Designing a nanobody against an XRE family transcriptional regulator

The target is an XRE family transcriptional regulator from Paenibacillus mucilaginosus.

Target sequence: MVGVKKAVIKKEVLLSEMKRKKVLSMKELASNTGISQSTLSLIMNGKRSPGSKVIGSMIAYFECSFERLFFYDTPLTKVNNK

Starting nanobody, numbered sequentially along the chain: QVQLQESGGGLVQAGGSLRLSCATSTHISSFLSVAWFRQAPGKEREFVAVLHVKLDGTDYANSVKNRFTISRDNAKNTVYLQMNSLKPEDTAVYYCAASSLFIQYEDPSDYENWGQGTQVTVSS

Co-folded model of the target and the binder:
């Protein structure tokens, strides 16, 4: 499927939500969500897009909407995303 | 280029205290992790403590828990290691390390920025 959008994590929002839940490391986040620390590091370092399982686990853990933590990267708007 | 400079090492008797400083050439907020490692003669560099900058989280090696405290002063671009109840086993060169990436913070090979080290010697 050509043109499939890829989810992008809002890194600063994730860090803010972690701080509010008193989750003070990526190691602790991995333990609490069941997502491997290596997967989290790849996603946070921009080397991998979060898949549906990661997205679902994050949304469930933080009890938030998809739009709180993620957005879809579109082919035509790469300049306007922070 | 990022520079890290440790200071505050020296000779101290067992039971004593020292405070190490790691001055950084950039604002501390440019890093995600700032850590202390140590290396005794003939041993590998081992994890001591980490500060997770954005989260204000800390972690420590079991051998130093409740004796050492990592902290920071953002205005001075400096990270500290307060070392109390020092033991001869704490004798080592102490290194400051920092990363702007999400890493395995206990693994020295994951850090891209290192200081030159400061000697701590604890006499019995």
């Amino acid at each position: 499927m050509v043109g499939v959008k890829k989810a992008v994590i809002k890194k600063e929002v994730l860090l803010s939500e972690m701080k509010r839940k008193k989750v003070l490391s990526m190691k602790e986040l991995a333990s609490n969500t069941g997502i491997s620390q290596s997967t989290l590091s790849l996603i946070m370092n921009g080397k991998r897009s979060p898949g549906s399982k990661v997205i679902g686990s994050m949304i469930a853990y933080f009890e938030c909407s998809f739009e709180r933590l993620f957005f879809y990267d579109t082919p035509l708007t790469k300049v306007n995303n922070k | 280029q990022v520079q890290l400079q440790e200071s505050g090492g020296g000779l101290v008797q067992a039971g004593g205290s020292l405070r190490l400083s790691c001055a950084t050439s950039t604002h501390i907020s440019s890093f995600l992790s700032v850590a202390w490692f140590r290396q005794a003669p003939g041993k590998e560099r081992e994890f001591v403590a980490v500060l997770h900058v954005k989260l204000d989280g800390t972690d420590y090696a079991n051998s130093v828990k409740n004796r050492f405290t990592i902290s920071r002063d953002n205005a001075k671009n400096t990270v500290y290691l307060q070392m109390n109840s020092l033991k001869p086993e704490d004798t080592a060169v102490y290194y400051c390390a920092a990363s702007s990436l999400f890493i395995q913070y206990e693994d020295p090979s994951d850090y891209e920025n290192w200081g030159q080290g400061t000697q701590v010697t604890v006499s019995s």

All structures and changes in binding described here are computed predictions, and none has been confirmed by measurement.

1. Could I103V, in the binder's CDR3, boost affinity for the target? No, it is predicted to reduce binding. Isoleucine and the shorter valine both only graze target Q37 and S41, but their neighbours change. Binder F102 loses its packing on target S41, and binder Q104 loses its hydrogen bond to target Q37 while gaining contact with S38. The cost may therefore be indirect. The starting design remains the baseline, the best design so far.

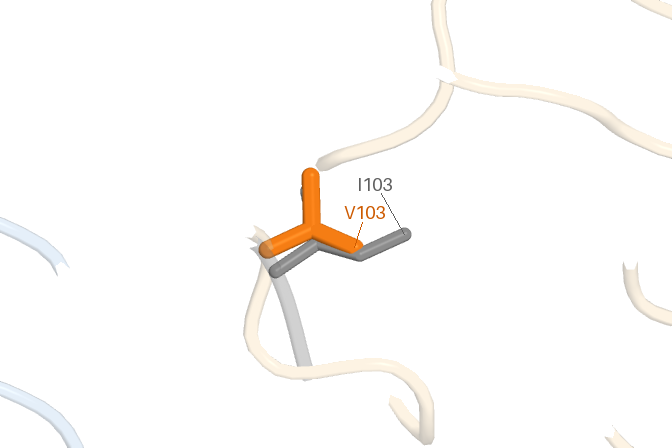
I103V, with the old side chain in gray and the new one in orange; target residues, blue in close-ups, are too distant to be drawn here. Only one of the repeated predictions is pictured each time, with dashes for its possible hydrogen bonds; the text counts only contacts that most of the models share.

2. Up, down or flat: how does I103R affect predicted binding? Down. Arginine brushes only target S41 and finds no partner for its charge. Next door, binder F102 trades its packing on target S41 for a backbone hydrogen bond to it. Both swaps at 103 disturb this packing, which suggests that isoleucine helps seat its aromatic neighbour. I103 stays.

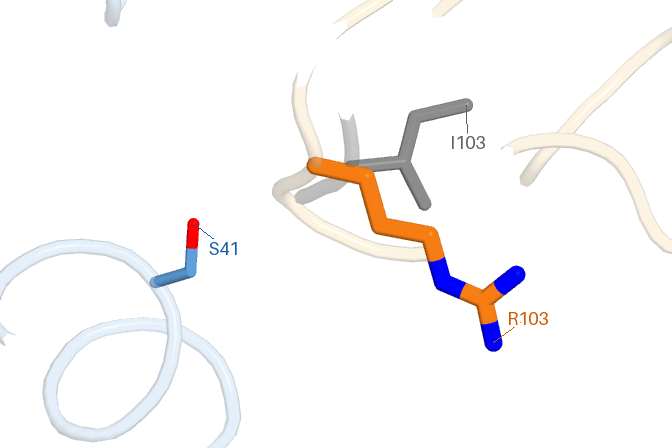
I103R beside target S41.

3. Would you expect L101P together with Q104T to loosen the binder's hold? Yes, the predicted hold is far looser. In the baseline CDR3, L101 rests against target N45, while Q104 packs against and hydrogen-bonds to target Q37. The variant cannot be placed reliably on the target, so its contacts are unknown. Proline restricts the backbone and threonine has less reach than glutamine, so either could be responsible. Neither is kept.

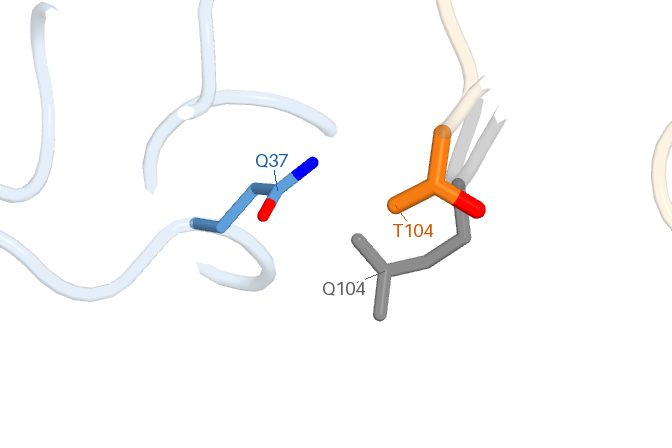
Q104T near target Q37, with the variant laid onto the baseline pose.

4. Can the L32Q variant out-bind the baseline? Yes, it is predicted to. This CDR1 position makes no lasting contact with the target as either leucine or glutamine, so the contacts do not explain the gain. A polar side chain might suit the loop's own surroundings better, but that is conjecture. L32Q joins the baseline.

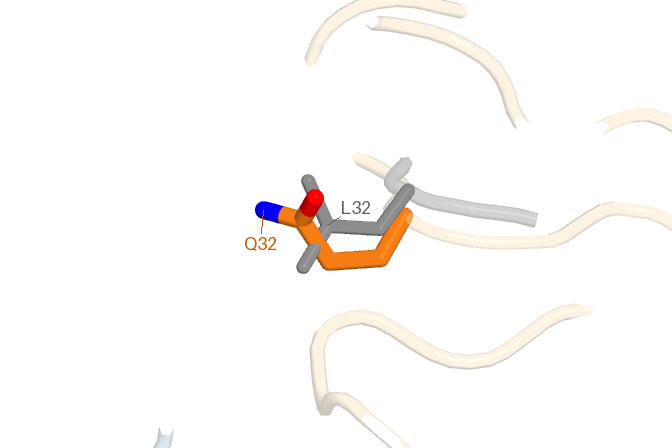
L32Q, with no target residue near enough to be drawn.

5. With L55R and F102L, is binding tightened or loosened? Greatly loosened, by the look of the prediction, and no dependable bound pose emerges. In the baseline, binder L55 in CDR2 lies against target L15, M18, L24 and S25, while binder F102 in CDR3 lies against target M26, S41, M44 and N45. Arginine would bring charge to a largely hydrophobic patch, and leucine would remove a broad ring. Their effects cannot be separated here, and both are dropped.

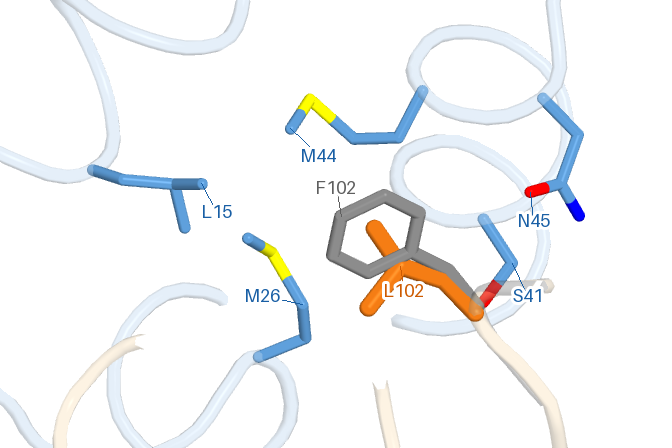
F102L among target L15, M26, S41, M44 and N45, with the variant laid onto the baseline pose.

6. Is Q104A a swap you would regret ordering? Probably, since predicted binding gets much worse. Alanine gives up glutamine's hydrogen bond and packing with target Q37, and the binder shifts. Binder H52, D59 and Y105 gain contacts with target M26, S25 and Q37, respectively. However, binder L55 comes away from target S25, and binder F102 from target M26 and S41. A methyl group at 104 may be too little to hold the original orientation. Q104 stays.

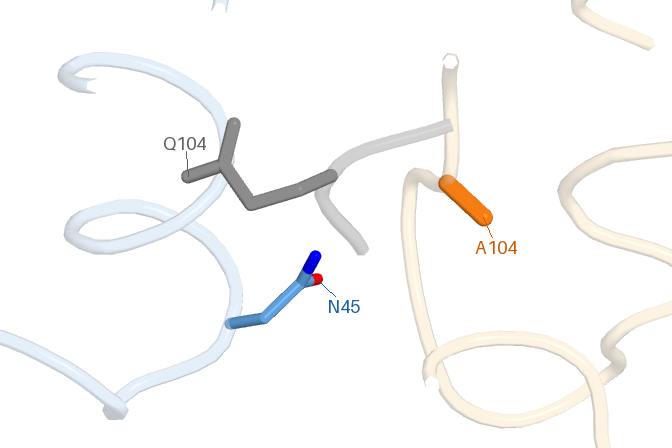
Q104A near target N45, with the old binder laid onto the new pose.

7. Could F102Y with D110Q, both in CDR3, boost affinity? Yes, the pair is predicted to boost binding. Tyrosine keeps phenylalanine's packing on target M26, S41, M44 and N45, along with the backbone hydrogen bond to N45. Binder position 110 has no stable target contact before or after losing its charge. Elsewhere, binder L55 gains contact with target K19. Neither swap can be credited alone, and both enter the baseline.

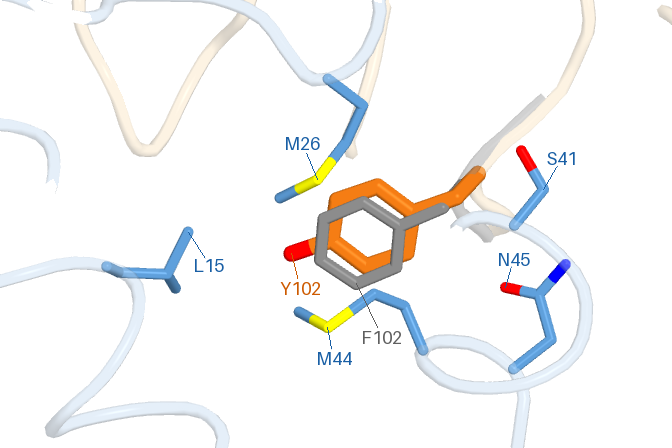
F102Y among target L15, M26, S41, M44 and N45.

8. Does Y102R send predicted binding up, send it down or leave it flat? Down, by a wide margin. The tyrosine ring covers target M26, S41, M44 and N45, whereas the arginine variant has no trustworthy placement. Methionines pack well against aromatic rings, and a flexible, charged side chain is probably a poor substitute beside them. The baseline keeps Y102.

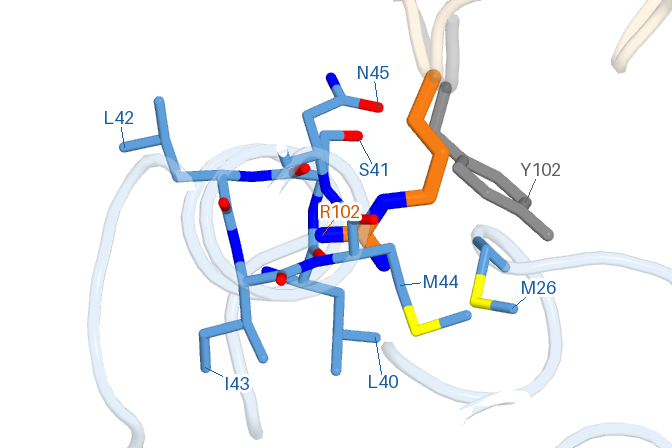
Y102R near target M26 and L40 through N45, with the variant laid onto the baseline pose.

9. Would you expect L55W to loosen the hold on the target? Yes, the modelled hold loosens sharply. Leucine fits among target L15, M18, K19, L24 and S25, but with tryptophan the bound arrangement becomes uncertain. Since both residues are hydrophobic, size and shape are the likely problem: the double ring may not fit where the target's helix meets its loop. L55 stays.

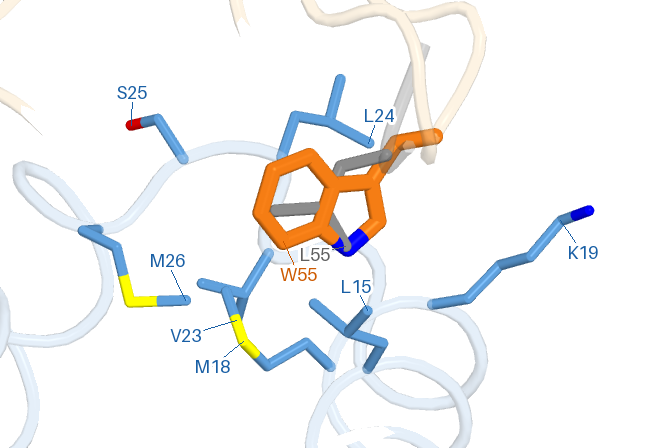
L55W with target L15, M18, K19 and V23 through M26.

10. Can a variant with Y105E in CDR3 out-bind the baseline? Yes, according to the prediction, it can. Tyrosine's packing on target K27 gives way to a hydrogen bond from glutamate to target Q37, and the backbone of binder I103 also gains a hydrogen bond to Q37. Despite the new negative charge, E105 shows no salt bridge to target K27. The gain more plausibly comes from engaging Q37, whose amide can both donate and accept hydrogen bonds. Y105E is carried forward.

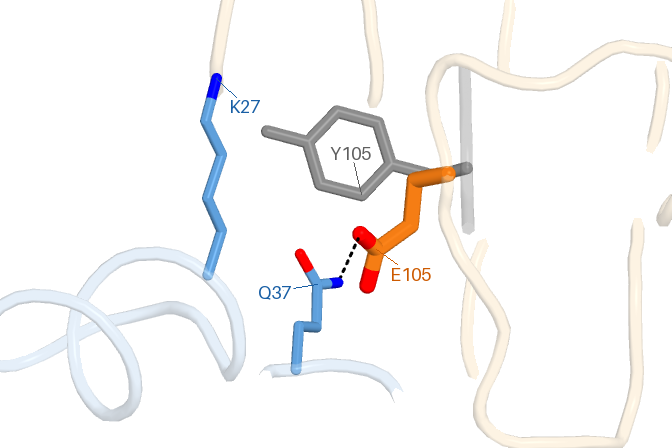
Y105E beside target K27 and Q37.

11. With L101F, is binding tightened or loosened? Seemingly neither, as predicted binding is about level. Leucine packs against target N45, while phenylalanine only skims it. The larger ring adds no contact, and the thinner packing has no clear cost, which suggests that this side chain contributes modestly. The baseline retains L101.

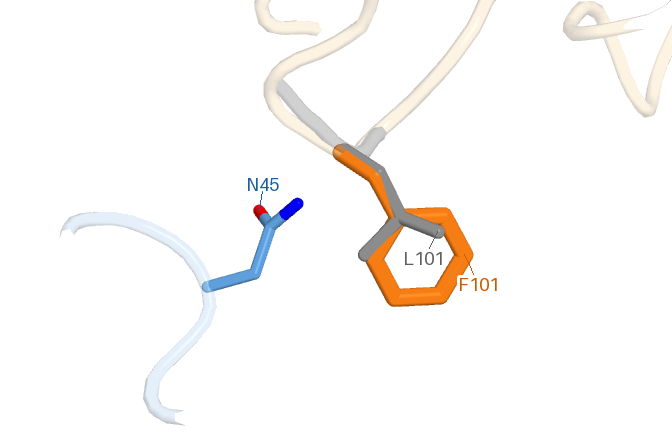
L101F beside target N45.

12. Would you regret ordering the reversal Y102F? Not really, since predicted binding is essentially unchanged. Both rings contact target M26, S41, M44 and N45, and the backbone hydrogen bond to N45 persists. The hydroxyl thus looks dispensable in this baseline. That hints at a role for D110Q in trial 7, although that swap has not been tested alone. Y102 stays.

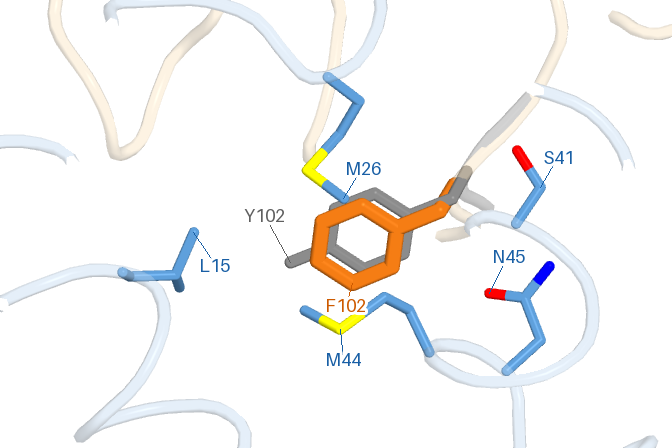
Y102F among target L15, M26, S41, M44 and N45.

13. Could L55I with L101M boost affinity? No, the pair is predicted to reduce binding. Methionine at 101 rests on target N45 as leucine does. Isoleucine at 55 keeps target M18, K19 and L24 but loses L15 and S25. The contacts cast suspicion on position 55, though a double swap cannot settle the matter. Neither swap is adopted.

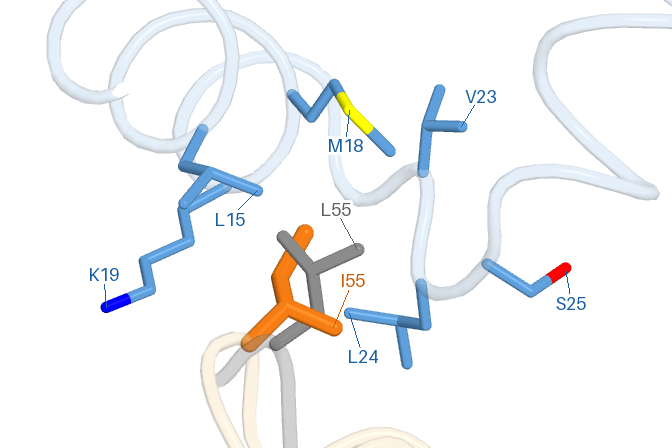
L55I, from the double swap, with target L15, M18, K19, V23, L24 and S25.

14. Up, down or flat: what does Q104D do to predicted binding? Flat. In the current baseline, Q104 packs against target Q37 without its earlier hydrogen bond, and the shorter aspartate hardly reaches that residue. Close contact from 104 to Q37 therefore seems unnecessary here. Aspartate may supply bulk or polarity that alanine lacks, although the alanine trial uses an earlier baseline. Q104 is retained.

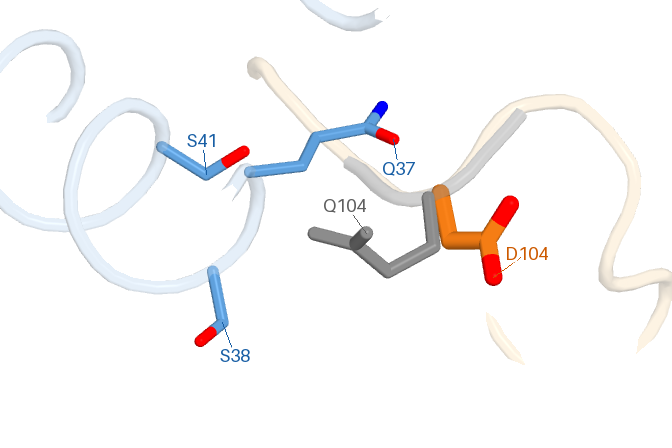
Q104D near target Q37, S38 and S41.

15. Would you expect Y102Q to loosen the binder's hold? Yes, it is predicted to loosen it greatly. Glutamine still touches target M26, S41 and M44 and keeps the backbone hydrogen bond to N45. However, it no longer packs against N45, and binder I103 loses its backbone hydrogen bond to target Q37. Taken with the arginine and phenylalanine results, this suggests that reaching the methionines is insufficient without a broad aromatic face. Y102 remains.

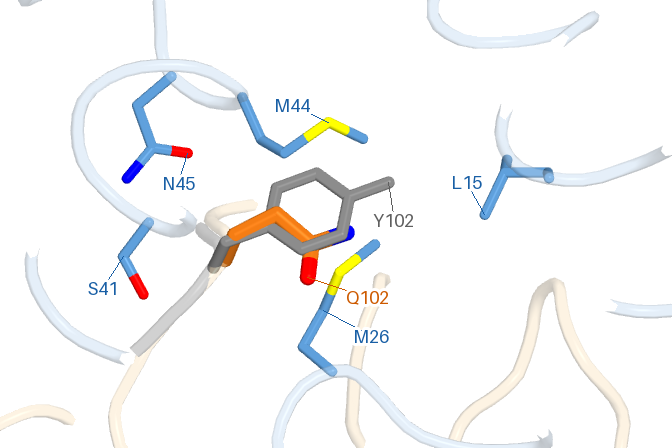
Y102Q among target L15, M26, S41, M44 and N45.

16. Can a variant with G57W in CDR2 out-bind the baseline? No, it is predicted to fall far short. Glycine scarcely meets target L24, whereas tryptophan packs against it, and binder Y102 gains a backbone hydrogen bond to target S41. These added contacts do not explain the loss. The loop may need glycine's backbone freedom or lack room for so large a side chain. G57 stays.

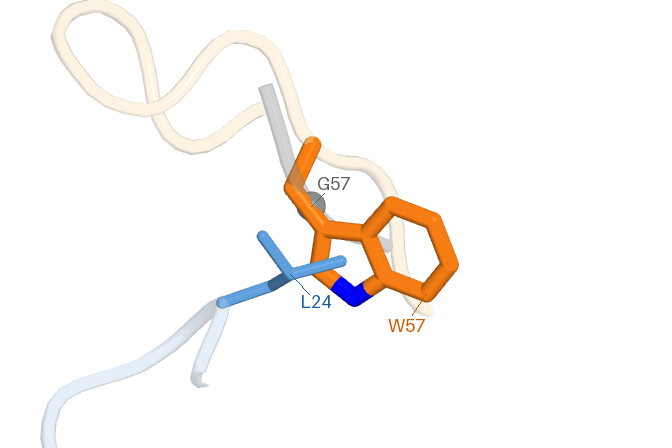
G57W beside target L24.

17. With L55I alone, is binding tightened or loosened? Loosened, going by the prediction. As in trial 13, isoleucine holds on to target M18, K19 and L24 and lets go of L15 and S25, so this swap is enough to cause a loss without L101M. Isoleucine matches leucine in size but branches nearer the backbone. Together with the tryptophan result, this points to a patch that selects for shape. L55 is kept.

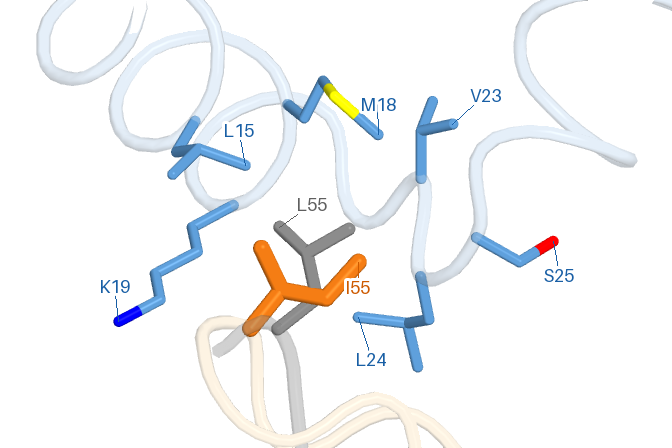
L55I alone, with target L15, M18, K19, V23, L24 and S25.

18. Is Q104H a swap you would regret ordering? Not really, as computed binding stays about the same. Histidine preserves the packing on target Q37 and adds a hydrogen bond to target S38. Such a bond may do little more than replace one with water. Glutamine, aspartate and histidine all appear acceptable here, and the baseline keeps Q104.

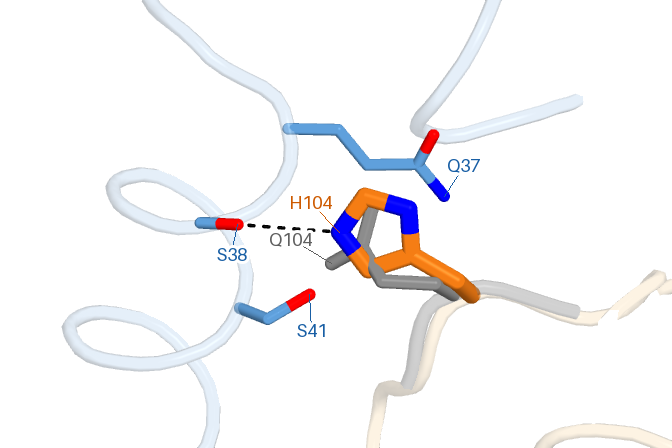
Q104H near target Q37, S38 and S41.

The best design is the baseline reached in trial 10. It carries L32Q, F102Y, Y105E and D110Q, and is predicted to bind far better than the starting nanobody, with a confidently modelled interface.

Final sequence: QVQLQESGGGLVQAGGSLRLSCATSTHISSFQSVAWFRQAPGKEREFVAVLHVKLDGTDYANSVKNRFTISRDNAKNTVYLQMNSLKPEDTAVYYCAASSLYIQEEDPSQYENWGQGTQVTVSS

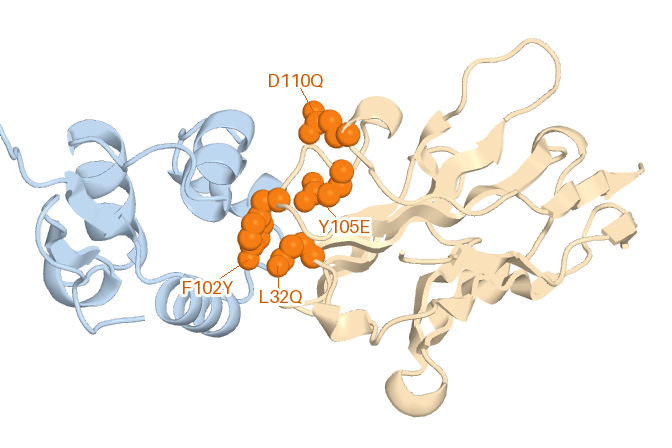
The final complex, with the target in pale blue, the binder in pale orange and the side chains that differ from the start as orange spheres.

The predictions favor a binder built around two anchors. One is leucine at CDR2 position 55, fitted against target L15, M18, K19, L24 and S25. The other is an aromatic ring, tyrosine or phenylalanine, at CDR3 position 102, lying on target M26, S41, M44 and N45 while its backbone hydrogen-bonds to N45.

Around these anchors, the predictions favor polar partners: binder E105 and the backbone of binder I103 hydrogen-bond to target Q37, and binder E106 forms a salt bridge with target K27. Binder H52 rests on target S25, though its importance, like that of E106, is untested. Binder position 104 accepts glutamine, aspartate or histidine, and 101 accepts leucine or phenylalanine. Away from direct contact, glutamine is favored at 32, while glutamine at 110 is supported only as part of a pair.

The predictions argue against isoleucine or tryptophan at binder position 55, arginine or glutamine at 102, valine or arginine at 103, alanine at 104 and tryptophan in place of G57. They also disfavor the pairs L101P with Q104T and L55R with F102L. Overall, they favor preserving the fit of the two anchors over simply adding bulk or contacts.